Scientist: The target is Coenzyme PQQ synthesis protein D, from the Terrabacteria group.

Target sequence: MKIKIKEGFLLRKVAGDHVVVPVGEAGKVFHGMIRLNDTGAFLWEQCRKETTKEQVLQAMAEKYEVDESVAADDLDRFLQQLRNAEILEETNE

Starting antibody Fv, numbered sequentially along each chain: VH: EVQLVQSGAEVKKPGASVKVSCKASGYTFTDYAIHWVRQAPGQGLEWIGGIDPFLDMIYYRRKFQGRVTMTADTSTSTVYMELSSLRSEDTAVYYCARILYAASGPRPIMAYWGQGTLVTVSS VL: DVQVTQSPSSLSASVGDRVTITCRSSQSLLRSNGKNYLSWYLHKPGKAPQLLIYDASTRASGVPDRFSGSGSGTDFTLTISSLQPEDFATYYCLQTRELPPTFGQGTKVEIK

Co-folded model of the target and the binder:
């Protein structure tokens, strides 16, 4: 399973906050703002280009010294939120 | 039983800030977003924004950019909405609401509501 | 922003009447998953809003079956088949297809 955030969402740091700004075609569909904490911003950046859940888990394990099962649960919840917001692309083989 | 209990009424002057709390109980706090809706006197309902306490993901109406902040305190199962640079038109009853389904993102189906908090902005 | 406009803005009715309220969206609320992102709320002075209908036609838990929602795309209807004393309130539709979620201006149902 390959995953990627849809085109048109920029992550910017504004006054110490991580803010996702929809632009272009995404700005026509998604007219609000999203704020993320540091962990959310990290996960966002891992998913900005096409990747896999396994690759993101490896990156989490290297950054946070967290148990793999806890990291997997946190990632699944993050991806589900993106999926529900309709900003996640998923590609099966 | 899902319950949302909000802080009490506030009276503020123009230019001040207000911070309204919403204490949640009866469910796993981090599984569901809480959204904020207000009603000014004689007006309809207006969506302000919402916070998913998992990773502090916040969605908000662009008109409030720079004036609204939402936070979640998982240790007390409480969400806060702070509105700064208050104007008289910010006088309203402010409601918090929990969404029906876990992780619905910016598409709230607001199933459980707090009792409301009157914020009055007068000079 | 997507605009939703309710009609009428107010109406007077008697207990037992059939009441119909419409909500028209400036854009289609239908997504490729077949769902219409439109919900209906009831609001009485001094009380919190109450969810009645979601996904255009699904009744929320505990809502009496005299309430029904219908429509798709841009045109939606809330129907109260036999108005009861507790139904005198203001009704709002809410679109959640596009951020920001936007409410209609409300329909006040008053006792005749």
């Amino acid at each position: 399973m390959k995953i990627k955030i849809k085109e048109g969402f920029l992550l910017r740091k504004v006054a110490g906050d991580h803010v996702v700004v929809p632009v272009g075609e995404a700005g026509k569909v998604f007219h609000g703002m999203i704020r993320l904490n540091d962990t959310g911003a990290f996960l966002w950046e891992q998913c900005r280009k096409e990747t896999t859940k396994e690759q993101v888990l490896q990156a989490m394990a290297e950054k946070y010294e967290v148990d793999e099962s806890v990291a997997a649960d946190d990632l699944d919840r993050f991806l589900q939120q993106l999926r529900n917001a309709e900003i996640l692309e998923e590609t099966n083989e | 039983e899902v319950q949302l209990v909000q802080s009490g009424a506030e009276v503020k002057k123009p230019g001040a800030s207000v911070k309204v709390s919403c204490k949640a109980s009866g469910y796993t706090f981090t599984d569901y977003a809480i959204h904020w809706v207000r009603q000014a006197p004689g007006q309809g309902l207006e969506w302000i924004g919402g916070i998913d306490p998992f990773l502090d993901m916040i969605y908000y109406r662009r008109k409030f950019q720079g004036r609204v902040t939402m936070t979640a305190d998982t240790s007390t199962s409480t969400v806060y909405m702070e509105l700064s640079s208050l104007r008289s038109e910010d006088t309203a009853v402010y409601y918090c609401a929990r969404i029906l389904y876990a992780a619905s993102g910016p598409r709230p189906i607001m199933a459980y509501w707090g009792q409301g908090t009157l914020v009055t902005v007068s000079s | 922003d997507v605009q939703v406009t309710q009609s009428p803005s107010s109406l007077s009715a008697s207990v037992g009447d059939r009441v119909t309220i419409t909500c028209r969206s400036s854009q289609s609320l239908l997504r490729s998953n077949g769902k219409n992102y439109l919900s209906w709320y009831l609001h009485k002075p001094g009380k919190a809003p109450q969810l009645l209908i979601y996904d255009a036609s699904t009744r929320a838990s505990g809502v009496p079956d005299r309430f029904s929602g219908s429509g798709s795309g841009t045109d939606f209807t809330l129907t109260i088949s036999s108005l009861q004393p507790e139904d005198f309130a203001t009704y709002y539709c809410l679109q959640t297809r596009e951020l920001p979620p936007t409410f209609g201006q409300g329909t006040k149902v008053e006792i005749k």

All structures and effects on binding here are computed estimates, not measurements.

Do heavy-chain I58R and Y59V in CDR-H2, with light-chain Y37I in CDR-L1, improve the fit to the target?

Colleague: No, predicted binding worsens. This candidate removes two aromatic rings and adds a positive charge, but neither it nor the starting design is placed reliably on the target, so contacts cannot explain the loss.

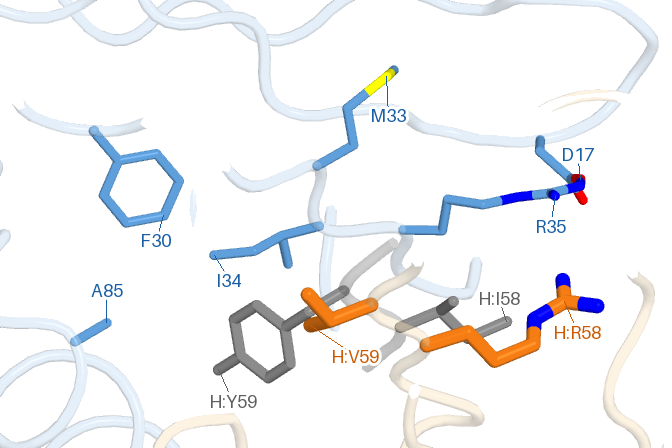
Heavy-chain I58R and Y59V near target M33, I34 and R35, with old side chains gray, new ones orange and target residues blue. The close-ups each come from a single predicted structure, whose polar contacts are dashed; the text follows the consensus of the predictions, so the two can differ.

Scientist: If built, would a candidate with heavy-chain D52N and D56E beat the starting design?

Colleague: Probably not; they are predicted to be even. CDR-H2 loses one acid and has another lengthened, and the binding position remains uncertain.

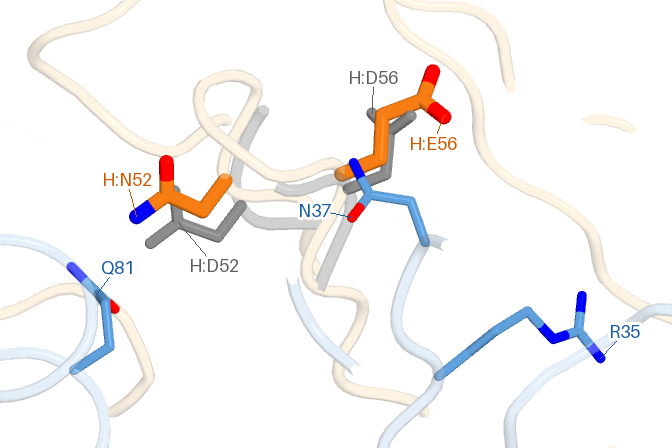
Heavy-chain D52N and D56E near target R35, N37 and Q81.

Scientist: Are heavy-chain D52R and P106Y likely to strengthen binding?

Colleague: No, they are expected to weaken it. They reverse a CDR-H2 charge and replace a rigid CDR-H3 proline with an aromatic, but there are no trustworthy contacts to interpret.

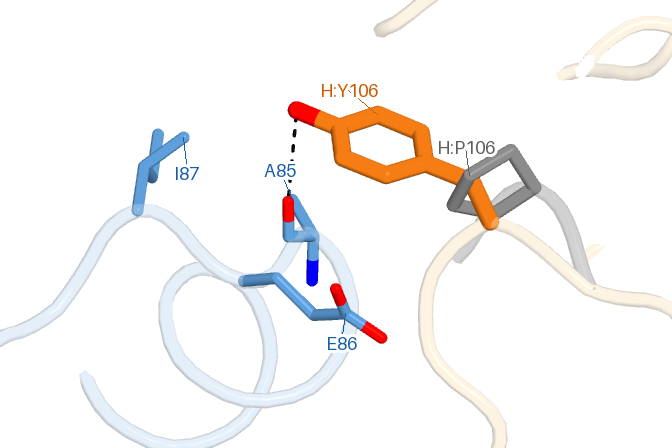
Heavy-chain P106Y near target A85, E86 and I87, with the old binder overlaid on the new pose.

Scientist: Is the candidate with heavy-chain L55F and M57Q a poorer binder?

Colleague: Yes, it is modelled as poorer. CDR-H2 gains bulk at one position and polarity at the other, though its placement is too doubtful to show which matters.

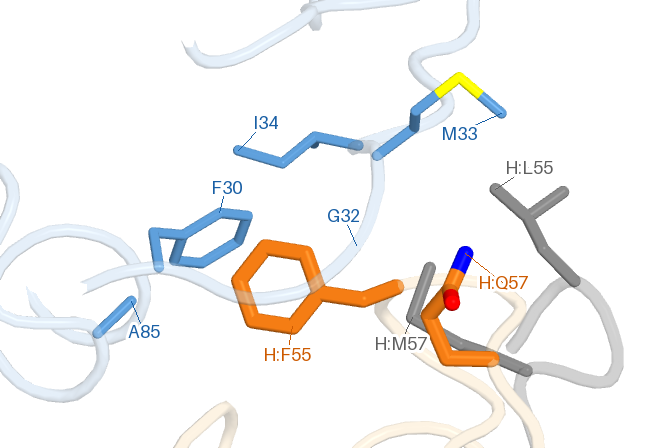
Heavy-chain L55F and M57Q near target F30, M33 and I34, with the old binder overlaid on the new pose.

Scientist: Do heavy-chain T30Y and A103L represent an improvement?

Colleague: No, predicted binding is about the same. Larger side chains in CDR-H1 and CDR-H3 still leave the antibody without a clear position on the target.

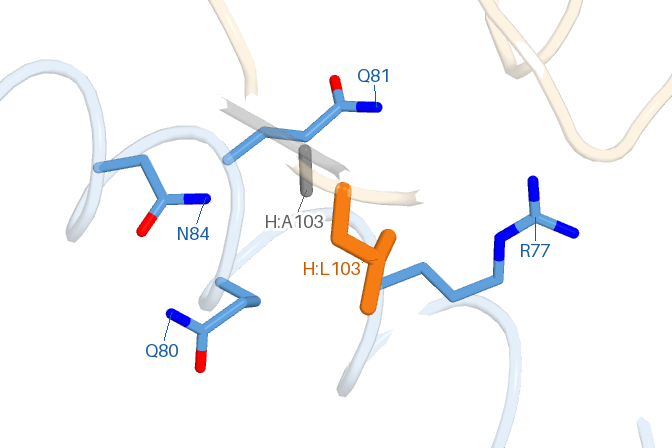
Heavy-chain A103L near target R77, Q80, Q81 and N84.

Scientist: Do heavy-chain D56Y and I58T improve complementarity?

Colleague: No, computed binding is essentially unchanged. CDR-H2 trades an acid for an aromatic and a hydrophobic side chain for a small polar one, with the interface still unresolved.

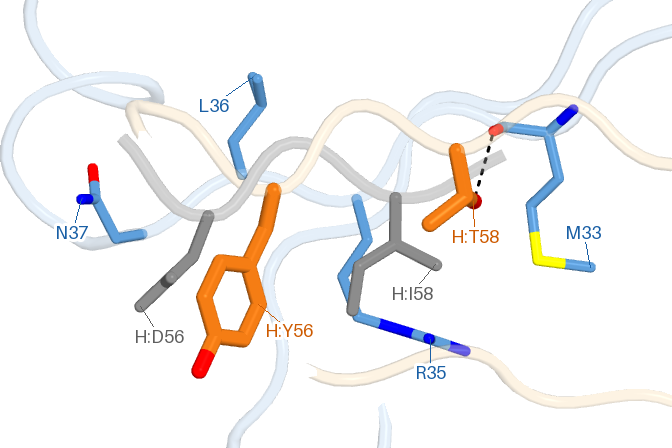
Heavy-chain D56Y and I58T near target M33, R35, L36 and N37.

Scientist: Would a candidate carrying heavy-chain I58F and Y59H outperform the starting design?

Colleague: Probably not; it is predicted to fall short. These neighbouring rings may suit CDR-H2 poorly, but no dependable structure supports that guess.

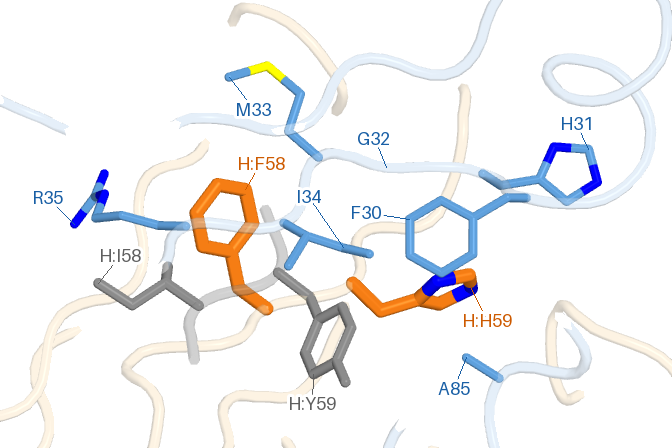
Heavy-chain I58F and Y59H near target residues F30 through R35.

Scientist: Should heavy-chain D31W with light-chain E98F and L99K tighten binding?

Colleague: No, modelled binding weakens. Acids in CDR-H1 and CDR-L3 become aromatics and a leucine becomes positively charged, with contacts again uncertain. The starting design remains the current lead.

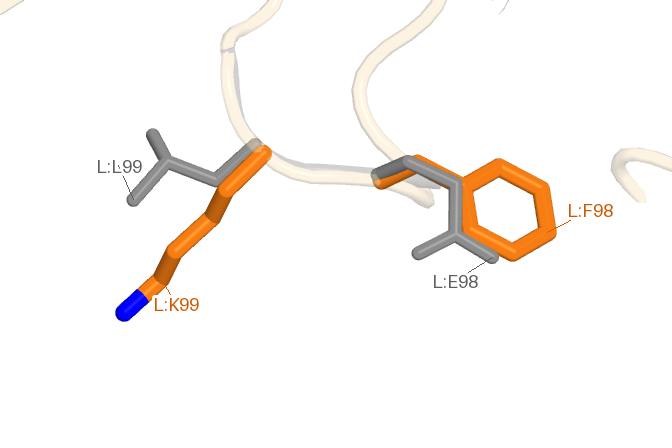
Light-chain E98F and L99K, with the old binder overlaid on the new pose and no target residue close enough to draw.

Scientist: Do heavy-chain D56E and light-chain L99V make a poorer binder?

Colleague: No, a far better one by prediction, and it becomes the current lead. There is now a credible binding position. In CDR-L3, light-chain V99 rests against target F30 and forms a backbone-to-backbone hydrogen bond with target H31. Heavy-chain E56 only grazes target R35 and N37.

The shorter valine may let CDR-L3 approach the target loop closely enough for their backbones to pair. Heavy-chain D56E brings no gain alongside D52N, which also points toward the valine, but neither substitution is tested alone.

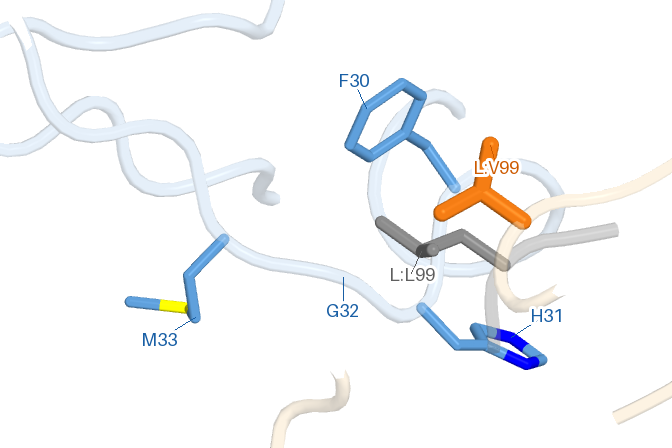
Light-chain L99V near target F30, H31, G32 and M33.

Scientist: Are heavy-chain D52V and L55N an improvement on the current lead?

Colleague: Yes, a large predicted improvement, and both carry forward. Heavy-chain N55 keeps the backbone hydrogen bond to target N37 and exchanges leucine's packing against target F78 for a hydrogen bond to target Q81. Heavy-chain V52 only brushes that glutamine, giving up the aspartate's hydrogen bond and packing there and its salt bridge to target R77. Heavy-chain R62 and A103 also lose contacts.

Asparagine may take over as the glutamine's polar partner, but the contacts do not explain so large a gain.

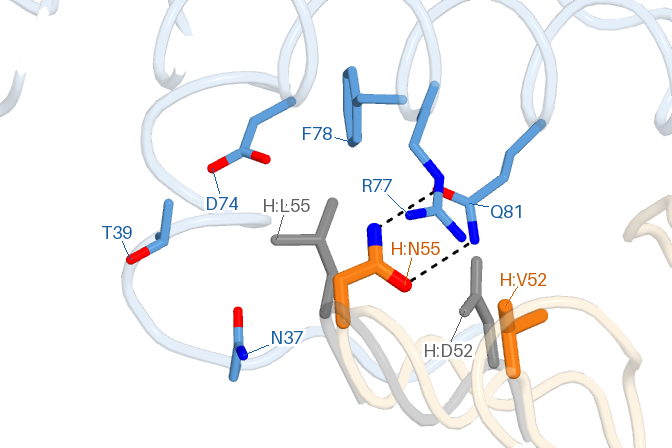
Heavy-chain D52V and L55N near target N37, R77, F78 and Q81.

Scientist: Do heavy-chain A33S and S104T with light-chain P100S improve the interface?

Colleague: Yes, computed binding improves, making this the current lead. In CDR-H3, heavy-chain T104 packs against target Q81, replacing serine's backbone hydrogen bond to target N84, while heavy-chain P106 settles against that asparagine. Heavy-chain position 33 has no persistent contact either way.

Light-chain S100 lies against target H31 as the proline does, and light-chain V99 trades its backbone bond for packing against target G32. Threonine's extra methyl may help CDR-H3 fit the target helix, though its contribution is not isolated.

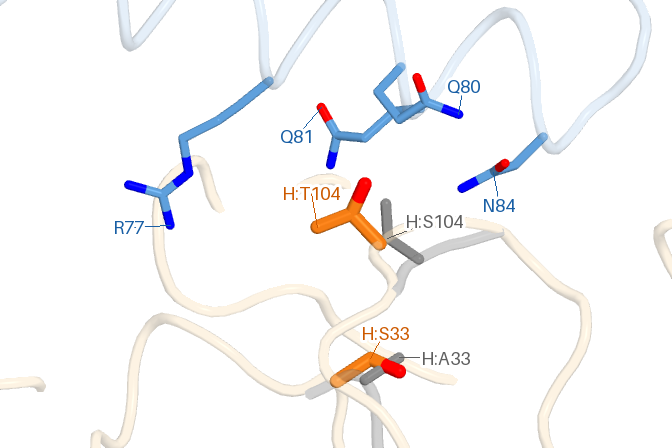
Heavy-chain S104T and A33S, with target R77, Q80, Q81 and N84.

Scientist: Assuming it were built, would a candidate with heavy-chain I58L and light-chain S100T beat the current lead?

Colleague: Probably not; it is expected to bind less well. Heavy-chain L58 retains isoleucine's backbone pairing and packing with target R35. Light-chain T100 shifts from target H31 to G32, which light-chain V99 stops packing against, while light-chain E98 gains a hydrogen bond to target H31. The larger threonine may disturb the neighbouring valine's fit, but the leucine could also contribute.

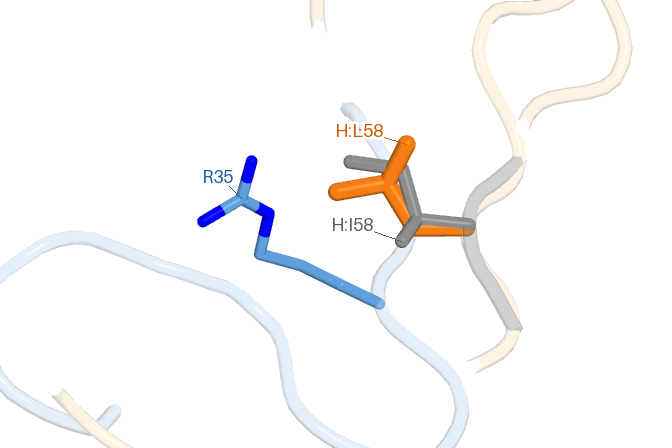
Heavy-chain I58L beside target R35.

Scientist: Are heavy-chain T30P, F54T and N55D likely to strengthen binding?

Colleague: No, predicted binding weakens sharply. Heavy-chain P30 loses threonine's backbone hydrogen bond to target R77, and the neighbouring heavy-chain D31 loses its salt bridge to that arginine. Heavy-chain T54 still touches the arginine but lacks phenylalanine's packing against target Q81. That glutamine also loses its hydrogen bond from heavy-chain position 55 and its packing with heavy-chain T104.

New hydrogen bonds from heavy-chain Y59 and A103 apparently cannot make up for this looser hold on the helix.

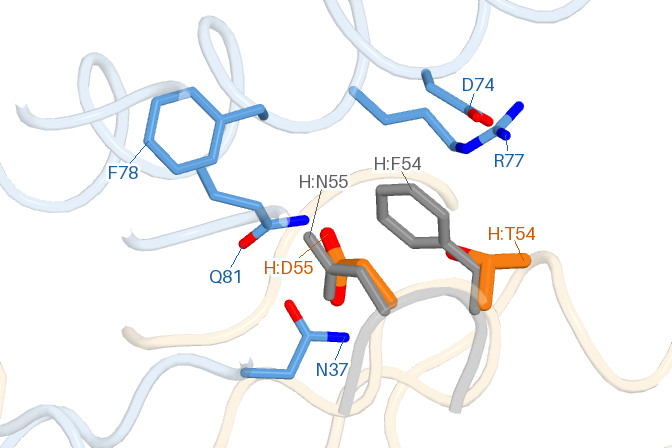
Heavy-chain F54T and N55D near target N37, D74, R77, F78 and Q81.

Scientist: Is the candidate with heavy-chain E56P, T104S and G105A a poorer binder than the current lead?

Colleague: Yes, much poorer in the prediction. Heavy-chain P56, like the glutamate, only skims the target, but heavy-chain N55 next door loses its hydrogen bonds to target N37 and Q81, perhaps because proline constrains the loop. Heavy-chain S104 gives up the packing against target Q81, and heavy-chain A105 loses glycine's faint touch on target N84. Contacts gained elsewhere do not appear to compensate.

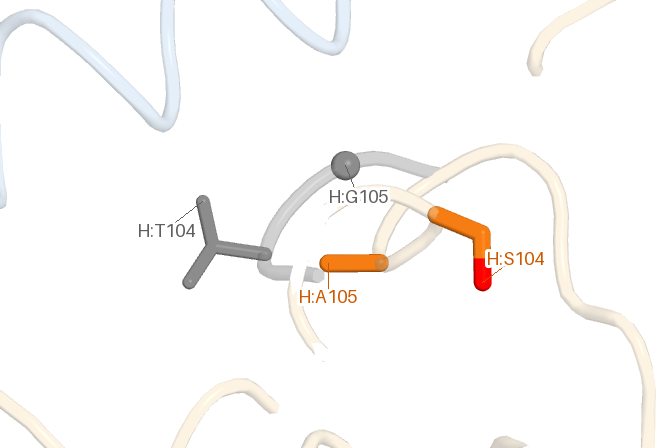
Heavy-chain T104S and G105A, with the old binder overlaid on the new pose and no target residue close enough to draw.

Scientist: Do heavy-chain I99V, R107T and M110L, all in CDR-H3, represent an improvement?

Colleague: Yes, modelled binding improves, and this becomes the current lead. Heavy-chain T107 hardly reaches target N84, surrendering arginine's hydrogen bond to that residue's backbone and its salt bridge with target E86. Light-chain R31 now bonds to that backbone instead. Hydrogen bonds also appear from heavy-chain E56 to target N37 and from light-chain E98 to target H31, although heavy-chain T104 loses its packing.

Heavy-chain positions 99 and 110 have no lasting target contact before or after. They may reshape the loop, or removing the arginine may make room for the light chain.

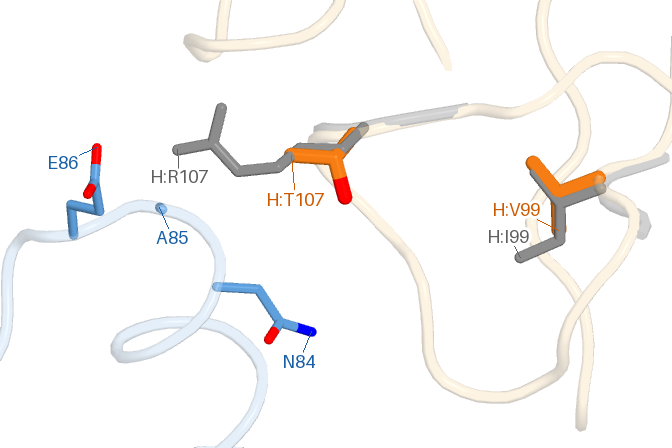
Heavy-chain R107T and I99V, with target N84, A85 and E86.

Scientist: Do heavy-chain N55Q and I58L improve complementarity?

Colleague: No, predicted binding worsens. Heavy-chain Q55 keeps the backbone bond to target N37, but its longer side chain leaves target Q81 for target F78 and the backbone of target D74. Heavy-chain L58 again preserves the contacts with target R35.

Despite some new contacts, heavy-chain M57 comes away from target I34, and the recently gained bonds to target N37 and H31 disappear. The longer amide may displace CDR-H2, though both candidates carrying heavy-chain I58L fall short, so it is also suspect.

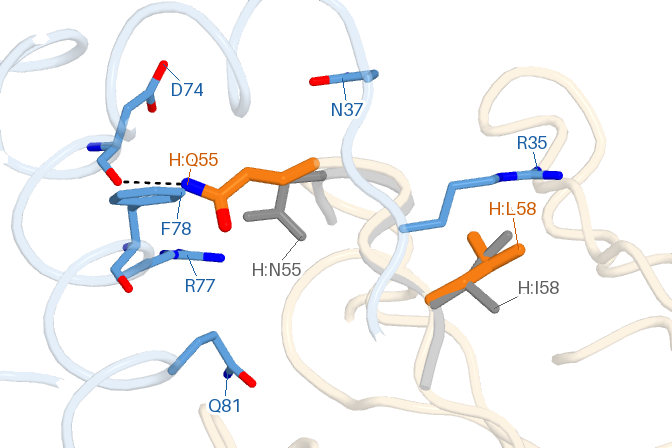
Heavy-chain N55Q and I58L near target R35, N37, D74, F78 and Q81.

Scientist: Would a candidate with heavy-chain D31R and light-chain R97G beat the current lead?

Colleague: Probably not; it is predicted to fall far short. Heavy-chain D31 forms a salt bridge with target R77, whereas arginine there puts two positive charges together. Light-chain R97 bridges to target E86, and glycine has no side chain to do so. Losing both charge pairs plausibly explains the drop, though their shares cannot be separated.

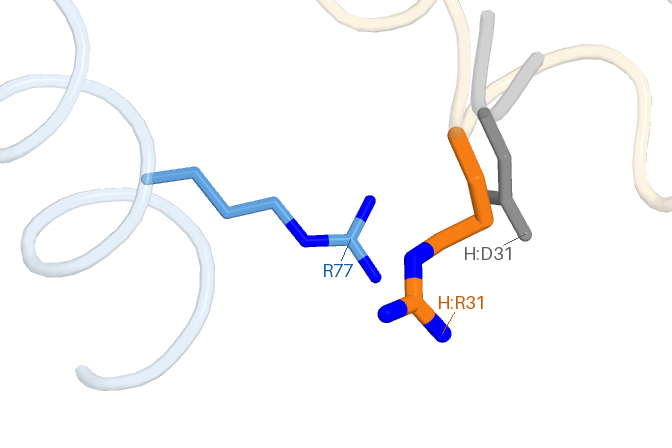
Heavy-chain D31R beside target R77.

Scientist: Which design is best overall?

Colleague: The one carrying heavy-chain A33S, D52V, L55N, D56E, I99V, S104T, R107T and M110L, with light-chain L99V and P100S. It has a confidently modelled interface and is predicted to bind far better than the start.

Final sequence: VH: EVQLVQSGAEVKKPGASVKVSCKASGYTFTDYSIHWVRQAPGQGLEWIGGIVPFNEMIYYRRKFQGRVTMTADTSTSTVYMELSSLRSEDTAVYYCARVLYAATGPTPILAYWGQGTLVTVSS VL: DVQVTQSPSSLSASVGDRVTITCRSSQSLLRSNGKNYLSWYLHKPGKAPQLLIYDASTRASGVPDRFSGSGSGTDFTLTISSLQPEDFATYYCLQTREVSPTFGQGTKVEIK

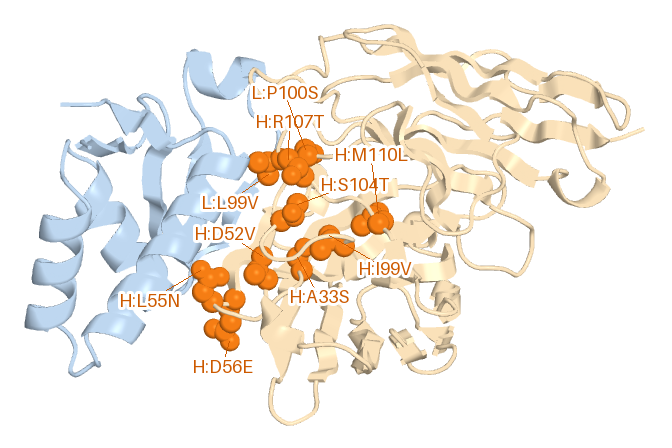
The whole final complex, with the target pale blue, the binder pale orange and side chains that differ from the start as orange spheres.

Scientist: What does this target want from a binder?

Colleague: The predictions favor backbone pairing along the target strand, with heavy-chain I58 meeting target R35 and heavy-chain Y60 meeting target M33. Hydrophobic heavy-chain M57 sits among target I34, L36 and F78. Nearby, they favor an aromatic at heavy-chain 54 against target R77, a short neutral amide at heavy-chain 55 for target Q81, and glutamate at heavy-chain 56 for target N37.

Compact light-chain V99 and S100, with hydrogen-bonding light-chain E98, suit the target loop from F30 to G32. Opposite charges complete the interface: heavy-chain D31 faces target R77, and light-chain R31 and R97 face target E86.

Because the substitutions come in groups, individual preferences are inferences. Still, the predictions argue against breaking those charge pairs, shrinking heavy-chain F54, charging or lengthening heavy-chain N55, swapping heavy-chain I58 for leucine, or placing proline at heavy-chain 30 or 56.